The target is a DUF6593 domain-containing protein from Hymenochaetaceae.

Target sequence: MDCASASTITLVDRSEYPTTLIFSEDNPTDTTITLNGRLFYIVKTRIEIVKKLAREDLQITTDITTASGELVASFEWHSITSDIITWPARGIQREKASRWLKKNFMPFSRNAKFRYVDGRTYRWDKEGHRSQLRLLDEEGSIIAYFERAQPYVNHVPGFNYNPVPKPSQLHLSQQADLMREDVLLSFISLERDIRGAERMESFVATGQAAEGSNNIFISSNYA

Starting minibinder sequence: MRIEDMSEKEFLRLLFRLYDALRNNPASPAARRVARSIFRRLKRRAAGNPKLEGIVDRVAREIF

Modelled complex:
């Protein structure tokens, strides 16, 4: 390990974030979430056939449940119209998620905000594609932050130790933990959008490179 | 609401929401047939745009 790397990283005082939610999978919509080694939430996506105006379509739904199976919330993901949320603790049954979570998407910037029951507004931000989500209070203090899983890399020749893969982790201050459901649900919705945009950007960039030199091989594989 | 009338942005949003869902979750054989029908419509909507056609083909290959 190299001591110089510690001096170049934004220092986060981990004692200010006593709660760590560990994600079993690096996928915000299909994972389990543990706290102190105990399962707290199950996040699971299902696909159903629905009929709409005499045709079949797919409804993609993510359910968040407690370890005992009690529903925390359910998201119905839509492609064009607003996503729908059901959230029993807030008395919300199939309402537009945009009424609760206000998203503002710009190139290279993903922001979202929600108002908590204390009357205050909390804002997720992500500056650039290399940063990871952080939640800010009205004073600009970071009260939660996300660390994406470190991918497992192949052994590098000549090096005797590999970094241990780290799971995705959401770190909460005491303040953020008081509103844990709001923080977790808003995170899932926003991180899903971010990852979707990243995949789309990756496919577009790869397709443009292939079009310049080798686009034909793609179309010949599954004709 | 019809795939034929979608903007390019709406097209890509639908495509990648289906990609994420189908890549990460088992779907019944019936749901996969519905998905395949949707992808044929997406391919038809992409006709005449080699960039979009290529993206649809690559996504479909990873799902089906």
């Amino acid at each position: 390990m190299d001591c110089a790397s510690a001096s170049t990283i934004t220092l986060v005082d981990r004692s200010e974030y006593p709660t760590t939610l560990i994600f079993s999978e690096d996928n915000p919509t299909d994972t389990t979430i543990t706290l102190n080694g105990r399962l707290f939430y199950i996040v699971k996506t299902r696909i159903e056939i629905v009929k709409k105006l005499a045709r079949e379509d797919l409804q993609i739904t993510t359910d968040i449940t407690t370890a005992s199976g009690e529903l925390v919330a359910s998201f119905e993901w839509h492609s064009i119209t607003s996503d729908i949320i059901t959230w029993p603790a807030r008395g919300i049954q199939r309402e537009k998620a945009s009424r609760w979570l206000k998203k503002n998407f710009m190139p290279f910037s993903r922001n979202a905000k929600f108002r908590y029951v204390d009357g205050r507004t909390y804002r997720w931000d992500k500056e650039g594609h290399r940063s990871q989500l952080r939640l800010l209070d009205e004073e600009g203090s970071i009260i939660a932050y996300f660390e994406r899983a470190q991918p497992y890399v192949n052994h590098v020749p000549g090096f005797n130790y590999n970094p241990v893969p780290k799971p995705s982790q959401l770190h909460l201050s005491q303040q953020a933990d008081l509103m844990r459901e709001d923080v977790l649900l808003s995170f899932i919705s926003l991180e899903r959008d971010i990852r979707g945009a990243e995949r789309m950007e990756s496919f577009v960039a790869t397709g443009q490179a292939a079009e310049g030199s080798n686009n034909i091989f793609i179309s010949s594989n599954y004709a | 609401m019809r795939i034929e009338d979608m903007s390019e942005k709406e097209f890509l949003r639908l495509l990648f929401r289906l990609y994420d869902a189908l890549r990460n979750n088992p779907a019944s054989p019936a749901a996969r047939r519905v998905a395949r029908s949707i992808f044929r419509r997406l391919k038809r909507r992409a006709a005449g745009n080699p960039k979009l056609e290529g993206i649809v083909d690559r996504v479909a290959r990873e799902i089906f």

All structures and outcomes described here come from computational prediction, not from experiment.

## Trial 1: L12K

In silico, L12K should sharply lower affinity for the target. In the starting design, which serves as the baseline, Leu12 on the binder's first helix rests against target Met200. With lysine there, no reliable binding arrangement emerges. A likely reason is that a charged group is poorly accommodated beside the nonpolar methionine. The substitution is discarded.

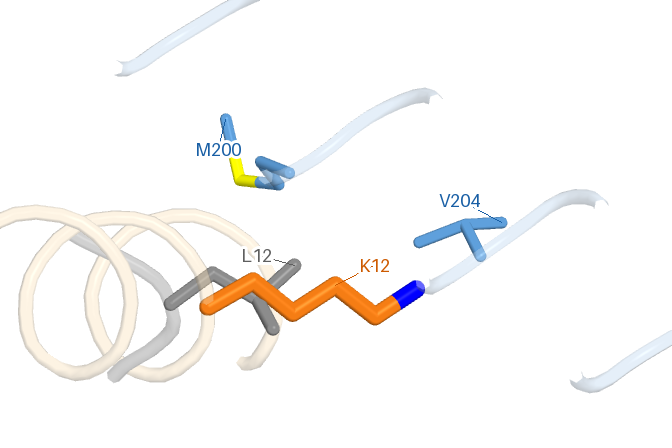
L12K is overlaid on the starting pose near target Met200 and Val204, with the old side chain in gray, the new one in orange and target residues in blue. Here and below, any dashes link polar atoms that lie close in one sampled model; the description keeps to bonds found in a majority of the models.

## Trial 2: L12S

According to the prediction, L12S makes the binder worse at holding the target. Serine touches target Phe217 instead of Met200, and other contacts rearrange: binder Phe16 leaves target Phe203 for Gly196, while binder Asp20 switches its salt bridge from target Arg199 to Arg192. A small polar side chain may be unable to seat the helix as leucine does. Leu12 stays.

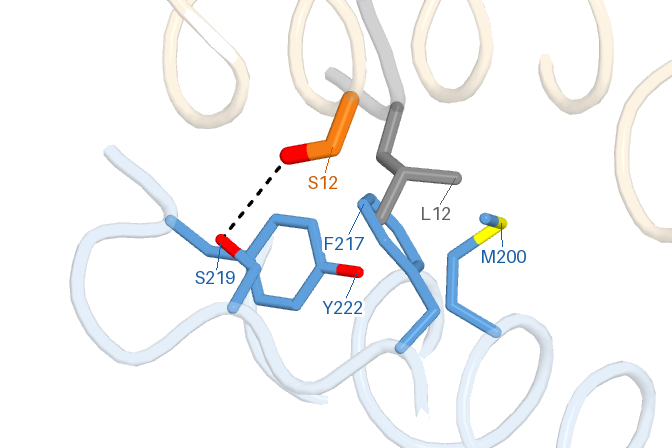
L12S is shown with target Met200, Phe217, Ser219 and Tyr222.

## Trial 3: F16W

The computed effect of F16W is affinity-reducing. Binder Phe16, also on helix 1, lies against target Met200 and Phe203. Tryptophan keeps Met200 and reaches target Gly196 and Arg199, but gives up Phe203, and binder Asp20 loses its salt bridge to Arg199. The larger ring appears to intrude on a useful neighboring interaction, so the baseline is unchanged.

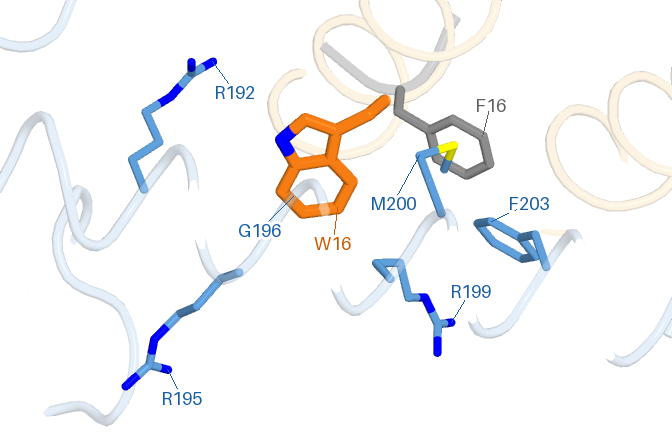
F16W is shown among target residues including Gly196, Arg199, Met200 and Phe203.

## Trial 4: N25E

In silico, N25E should weaken binding. Asn25, in the loop after the binder's first helix, sits against target Thr45. Glutamate instead forms a salt bridge with target Lys44, but also comes close to target Asp30. Repulsion between the acids, together with the lost Thr45 contact, plausibly outweighs the new attraction. Asn25 is retained.

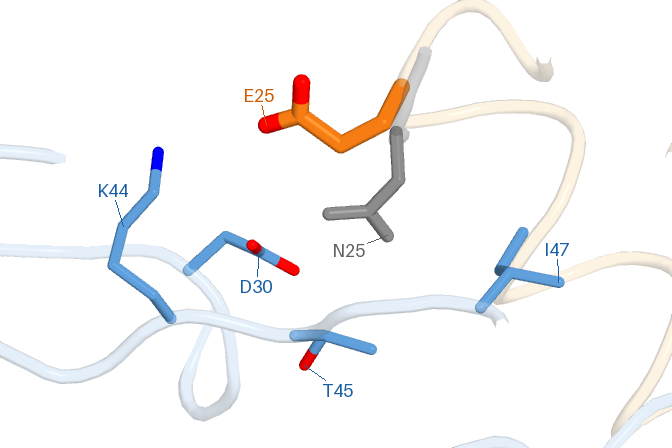
N25E is shown with target Asp30, Lys44, Thr45 and Ile47.

## Trial 5: K51V

According to the prediction, K51V leaves the binder no better or worse at holding the target. Lys51 on binder helix 3 only grazes target Val204. Valine meets target Gln208, Glu211 and Ile216, and binder Met1 settles against target Ile80. These added contacts bring no clear advantage, and the substitution is not carried forward.

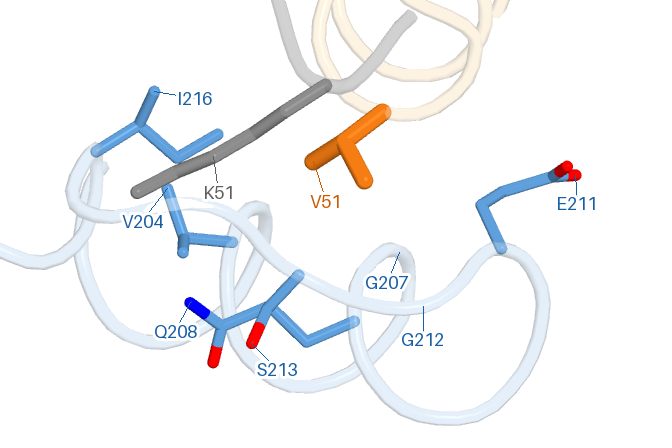
K51V is shown near target residues including Val204, Gln208, Glu211 and Ile216.

## Trial 6: R61Q

R61Q is predicted to be affinity-neutral. Neither arginine nor glutamine at this helix 3 position makes a persistent contact with the target, which probably explains the tolerance. Elsewhere, binder Met1 and Arg17 gain packing against target Ile80 and Arg192, respectively, without evident benefit. The baseline keeps Arg61.

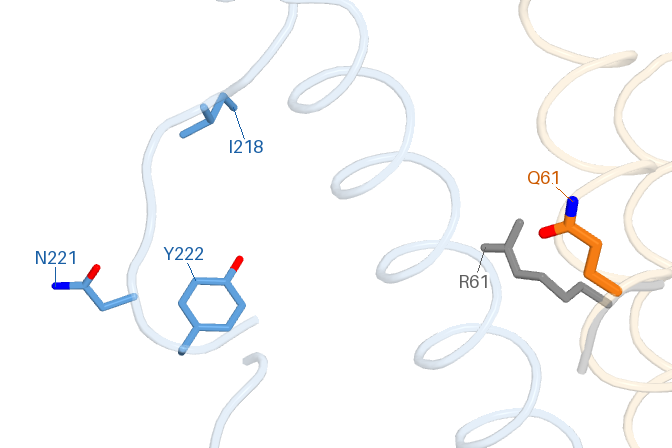
R61Q is shown with target Ile218, Asn221 and Tyr222.

## Trial 7: A21L

In silico, A21L should greatly lower affinity for the target. Ala21 on binder helix 1 fits against target Ile47 and Ile60. Leucine touches the same residues, but its binder neighbor Leu22 loses contact with Ile47. Although leucine suits these nonpolar partners chemically, the space seems to have room for little more than a methyl group. Ala21 stays.

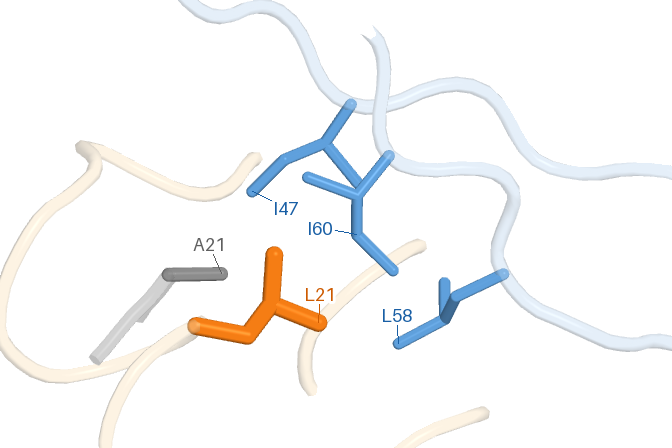
A21L is shown beside target Ile47, Leu58 and Ile60.

## Trial 8: R17F/A31N/I55D

According to the prediction, R17F/A31N/I55D makes the binder better at holding the target. Arg17 on binder helix 1 contacts target His78 and Ser79, hydrogen bonds to the His78 backbone and forms salt bridges with target Asp83 and Asp193, but it also lies near the positive target Arg192. Phenylalanine gives up the hydrogen bond and salt bridges, removes the like-charge pairing and extends the packing to target Ile60 and Trp77, good partners for an aromatic ring.

On helix 2, binder Ala31 touches target Ile49, whereas Asn31 lies against target Ile47 and hydrogen bonds to its backbone. Binder position 55 on helix 3 stays marginal, brushing target Phe203 instead of Val204. The whole binder shifts: its Glu4 gains a salt bridge with target Arg55, while its Met6, Leu12 and Ala21 release target Ile80, Met200 and Ile47, respectively.

The aromatic packing and the new hydrogen bond may both help, but their contributions cannot be separated. All three substitutions enter the new baseline.

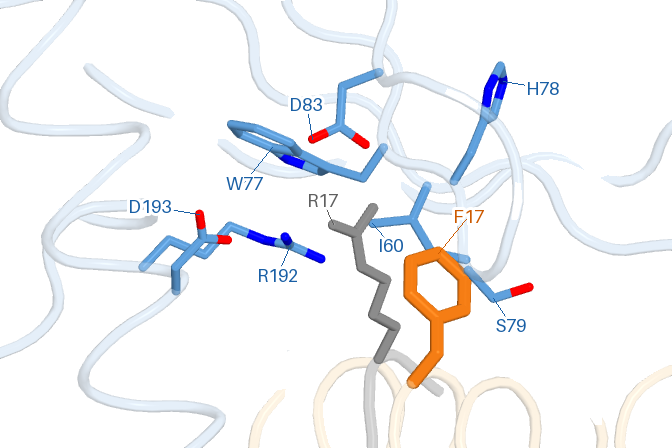
R17F is shown with target Ile60, Trp77, His78, Ser79, Asp83, Arg192 and Asp193.

## Trial 9: E10N/F17M/R41Y

The computed effect of E10N/F17M/R41Y is strongly affinity-reducing. In the baseline, binder Glu10 on helix 1 touches target Ile80, binder Phe17 occupies the patch around target Trp77, and binder Arg41 on helix 2 lies along target Arg55. The variant cannot be placed with confidence, so its contacts are unknown. Loss of the ring at position 17 is one possible cause, but any of the substitutions could contribute. None is kept.

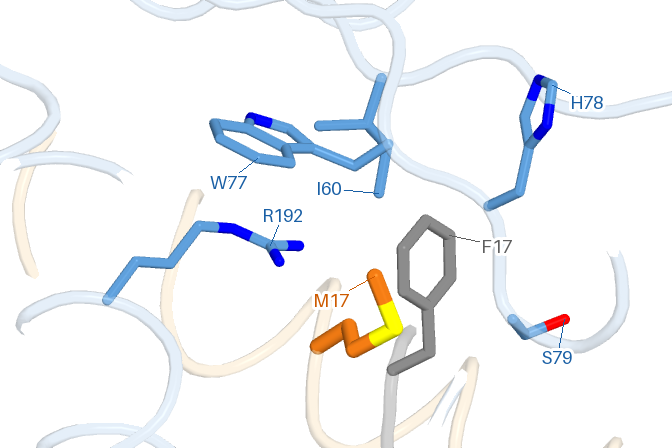
F17M is shown with target Ile60, Trp77, His78, Ser79 and Arg192.

## Trial 10: L12F

In silico, L12F should lower affinity for the target. Binder Leu12 has no lasting target contact in this baseline, and phenylalanine reaches target Met200 and Phe203. However, binder Glu4 and Arg33 lose their salt bridges to target Arg55 and Glu56, respectively, and binder Arg41 no longer packs against Arg55. The ring may win local contact at the expense of the fit elsewhere. Leucine is retained, having fared better than charged, small and aromatic replacements.

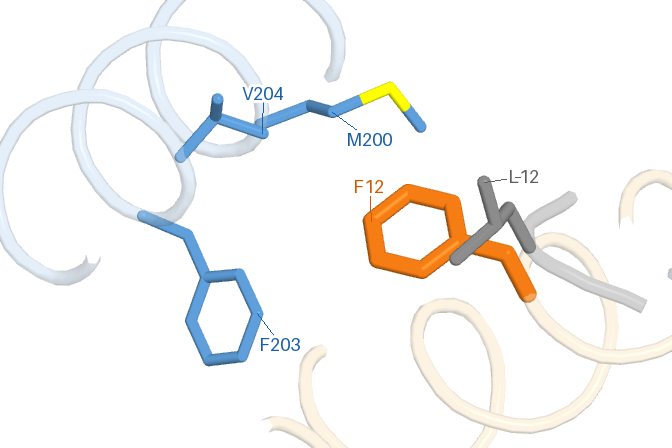
L12F is shown beside target Met200, Phe203 and Val204.

## Trial 11: F16N/R58Y/E62Q

According to the prediction, F16N/R58Y/E62Q makes the binder much worse at holding the target. All three binder positions face target Phe203: Phe16 packs against it and target Met200, Arg58 on helix 3 lies against it and hydrogen bonds to its backbone, and nearby Glu62 skims it. The variant yields no dependable pose. Disrupting the packing around Phe203 is a reasonable explanation, though no single substitution can be blamed. The baseline stands.

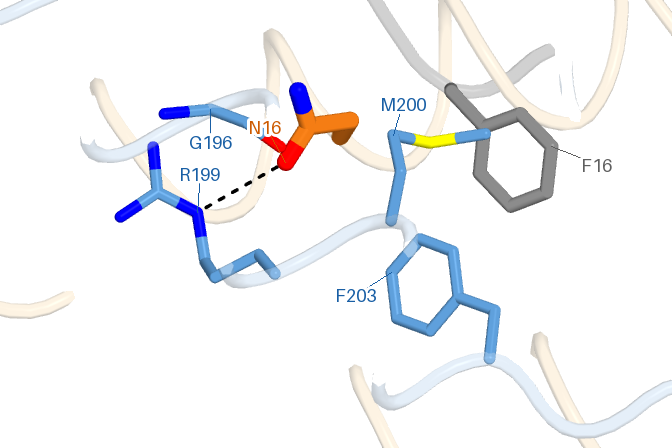
F16N is shown with target Gly196, Arg199, Met200 and Phe203.

## Trial 12: F17L/A35V/K51H

F17L/A35V/K51H is predicted to be strongly affinity-reducing. In the baseline, binder Ala35 on helix 2 lightly touches target Leu58, and binder Lys51 has no consistent partner. The variant's placement is too uncertain to reveal new contacts. Leucine may cover target Ile60 and Trp77 less well than the flat ring of binder Phe17, or the branched valine may crowd or destabilize helix 2. The set is discarded.

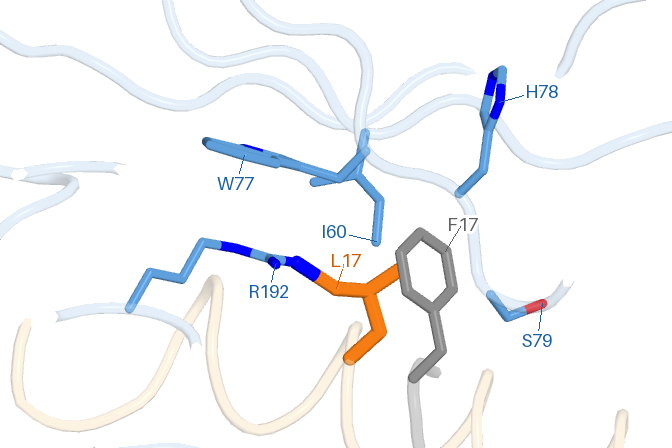
F17L is shown with target Ile60, Trp77, His78, Ser79 and Arg192.

## Trial 13: R41W

In silico, R41W should weaken binding. Binder Arg41 packs against target Arg55 despite their shared positive charge. Tryptophan preserves the packing and removes the repulsion, but the salt bridge from binder Glu4 to Arg55 disappears. Relieving an apparent charge conflict may therefore cost a more valuable interaction nearby. Arg41 stays.

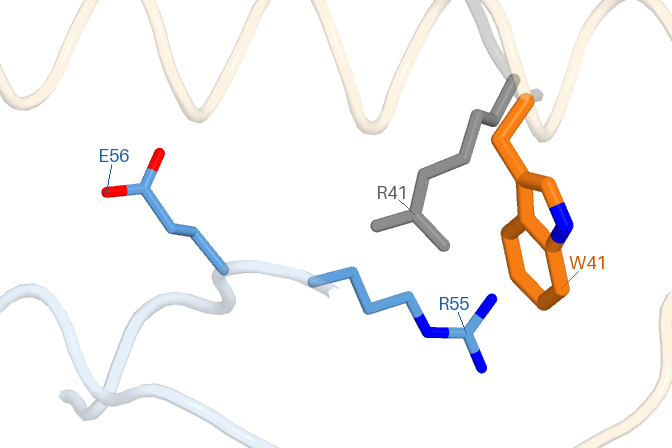
R41W is shown beside target Arg55 and Glu56.

## Trial 14: E10N/L22I/E62D

According to the prediction, E10N/L22I/E62D leaves the binder far less able to hold the target. Binder Asn10 still touches target Ile80. Binder Ile22 on helix 1 packs against target Ile47, where leucine only grazes Ile47 and Leu58, and the shorter binder Asp62 loses a faint contact with target Phe203. The salt bridge between binder Arg33 and target Glu56 also breaks. These modest changes do not readily explain so large a decline. The baseline is unchanged.

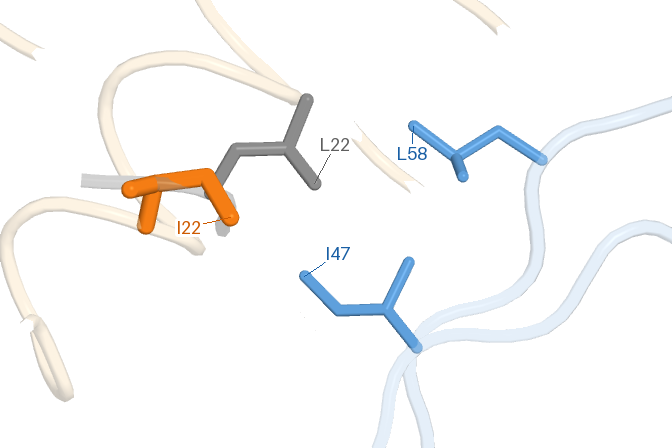
L22I is shown with target Ile47 and Leu58.

## Trial 15: M6Y

The computed effect of M6Y is affinity-enhancing. Met6, in the loop before the binder's first helix, has no stable target contact in the baseline, and tyrosine just reaches target Ile80. The gain belongs to this substitution because it is made alone, although so light a contact does not account for it. Tyr6 is carried forward.

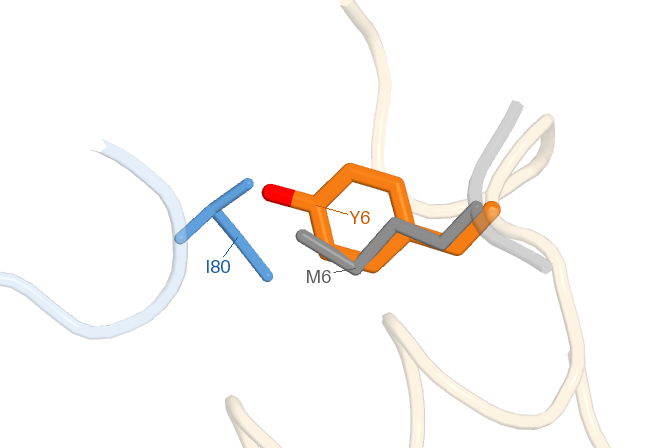
M6Y is shown near target Ile80.

## The final design

The best design overall carries M6Y/R17F/A31N/I55D. It is predicted to bind better than the starting design, and its interface is modelled with confidence.

Final sequence: MRIEDYSEKEFLRLLFFLYDALRNNPASPANRRVARSIFRRLKRRAAGNPKLEGDVDRVAREIF

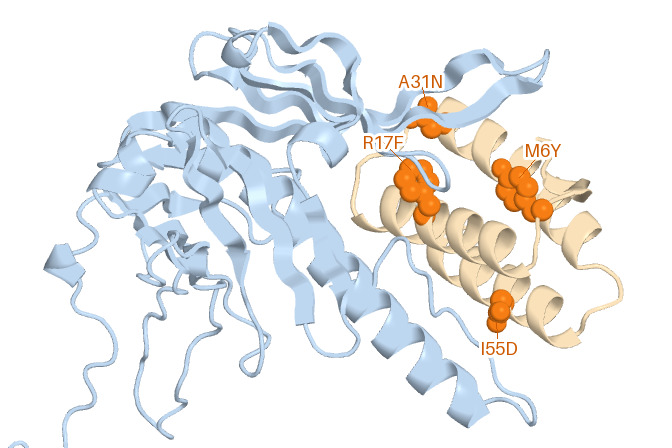
The final complex is shown with the target in pale blue, the binder in pale orange and the side chains changed by M6Y/R17F/A31N/I55D as orange spheres.

The predictions favor a binder that covers the target's nonpolar patches with closely fitted side chains. Along the target helix bearing Met200 and Phe203, these are binder Phe16, Tyr19, Arg58 and Val59, supported by a hydrogen bond from Arg58 to the Phe203 backbone and a salt bridge from binder Asp20 to target Arg199. On the target strands, small binder Ala21 fits against Ile60, while aliphatic binder Val34 and Ile38 cover target Leu58.

An aromatic ring at binder position 17, facing target Ile60 and Trp77, is favored in combination with binder Asp55 and with binder Asn31, which hydrogen bonds to the backbone of target Ile47. Binder Glu10, Arg13 and Leu14 cover target Ser79 and Ile80, with tyrosine preferred to methionine at nearby binder position 6.

The predictions disfavor extra bulk at binder positions 16 and 21, lysine, serine or phenylalanine in place of Leu12, glutamate at position 25 and tryptophan at position 41. Several of these substitutions gain a local contact while breaking a salt bridge elsewhere, so each change is best judged by its effect on the whole modelled interface.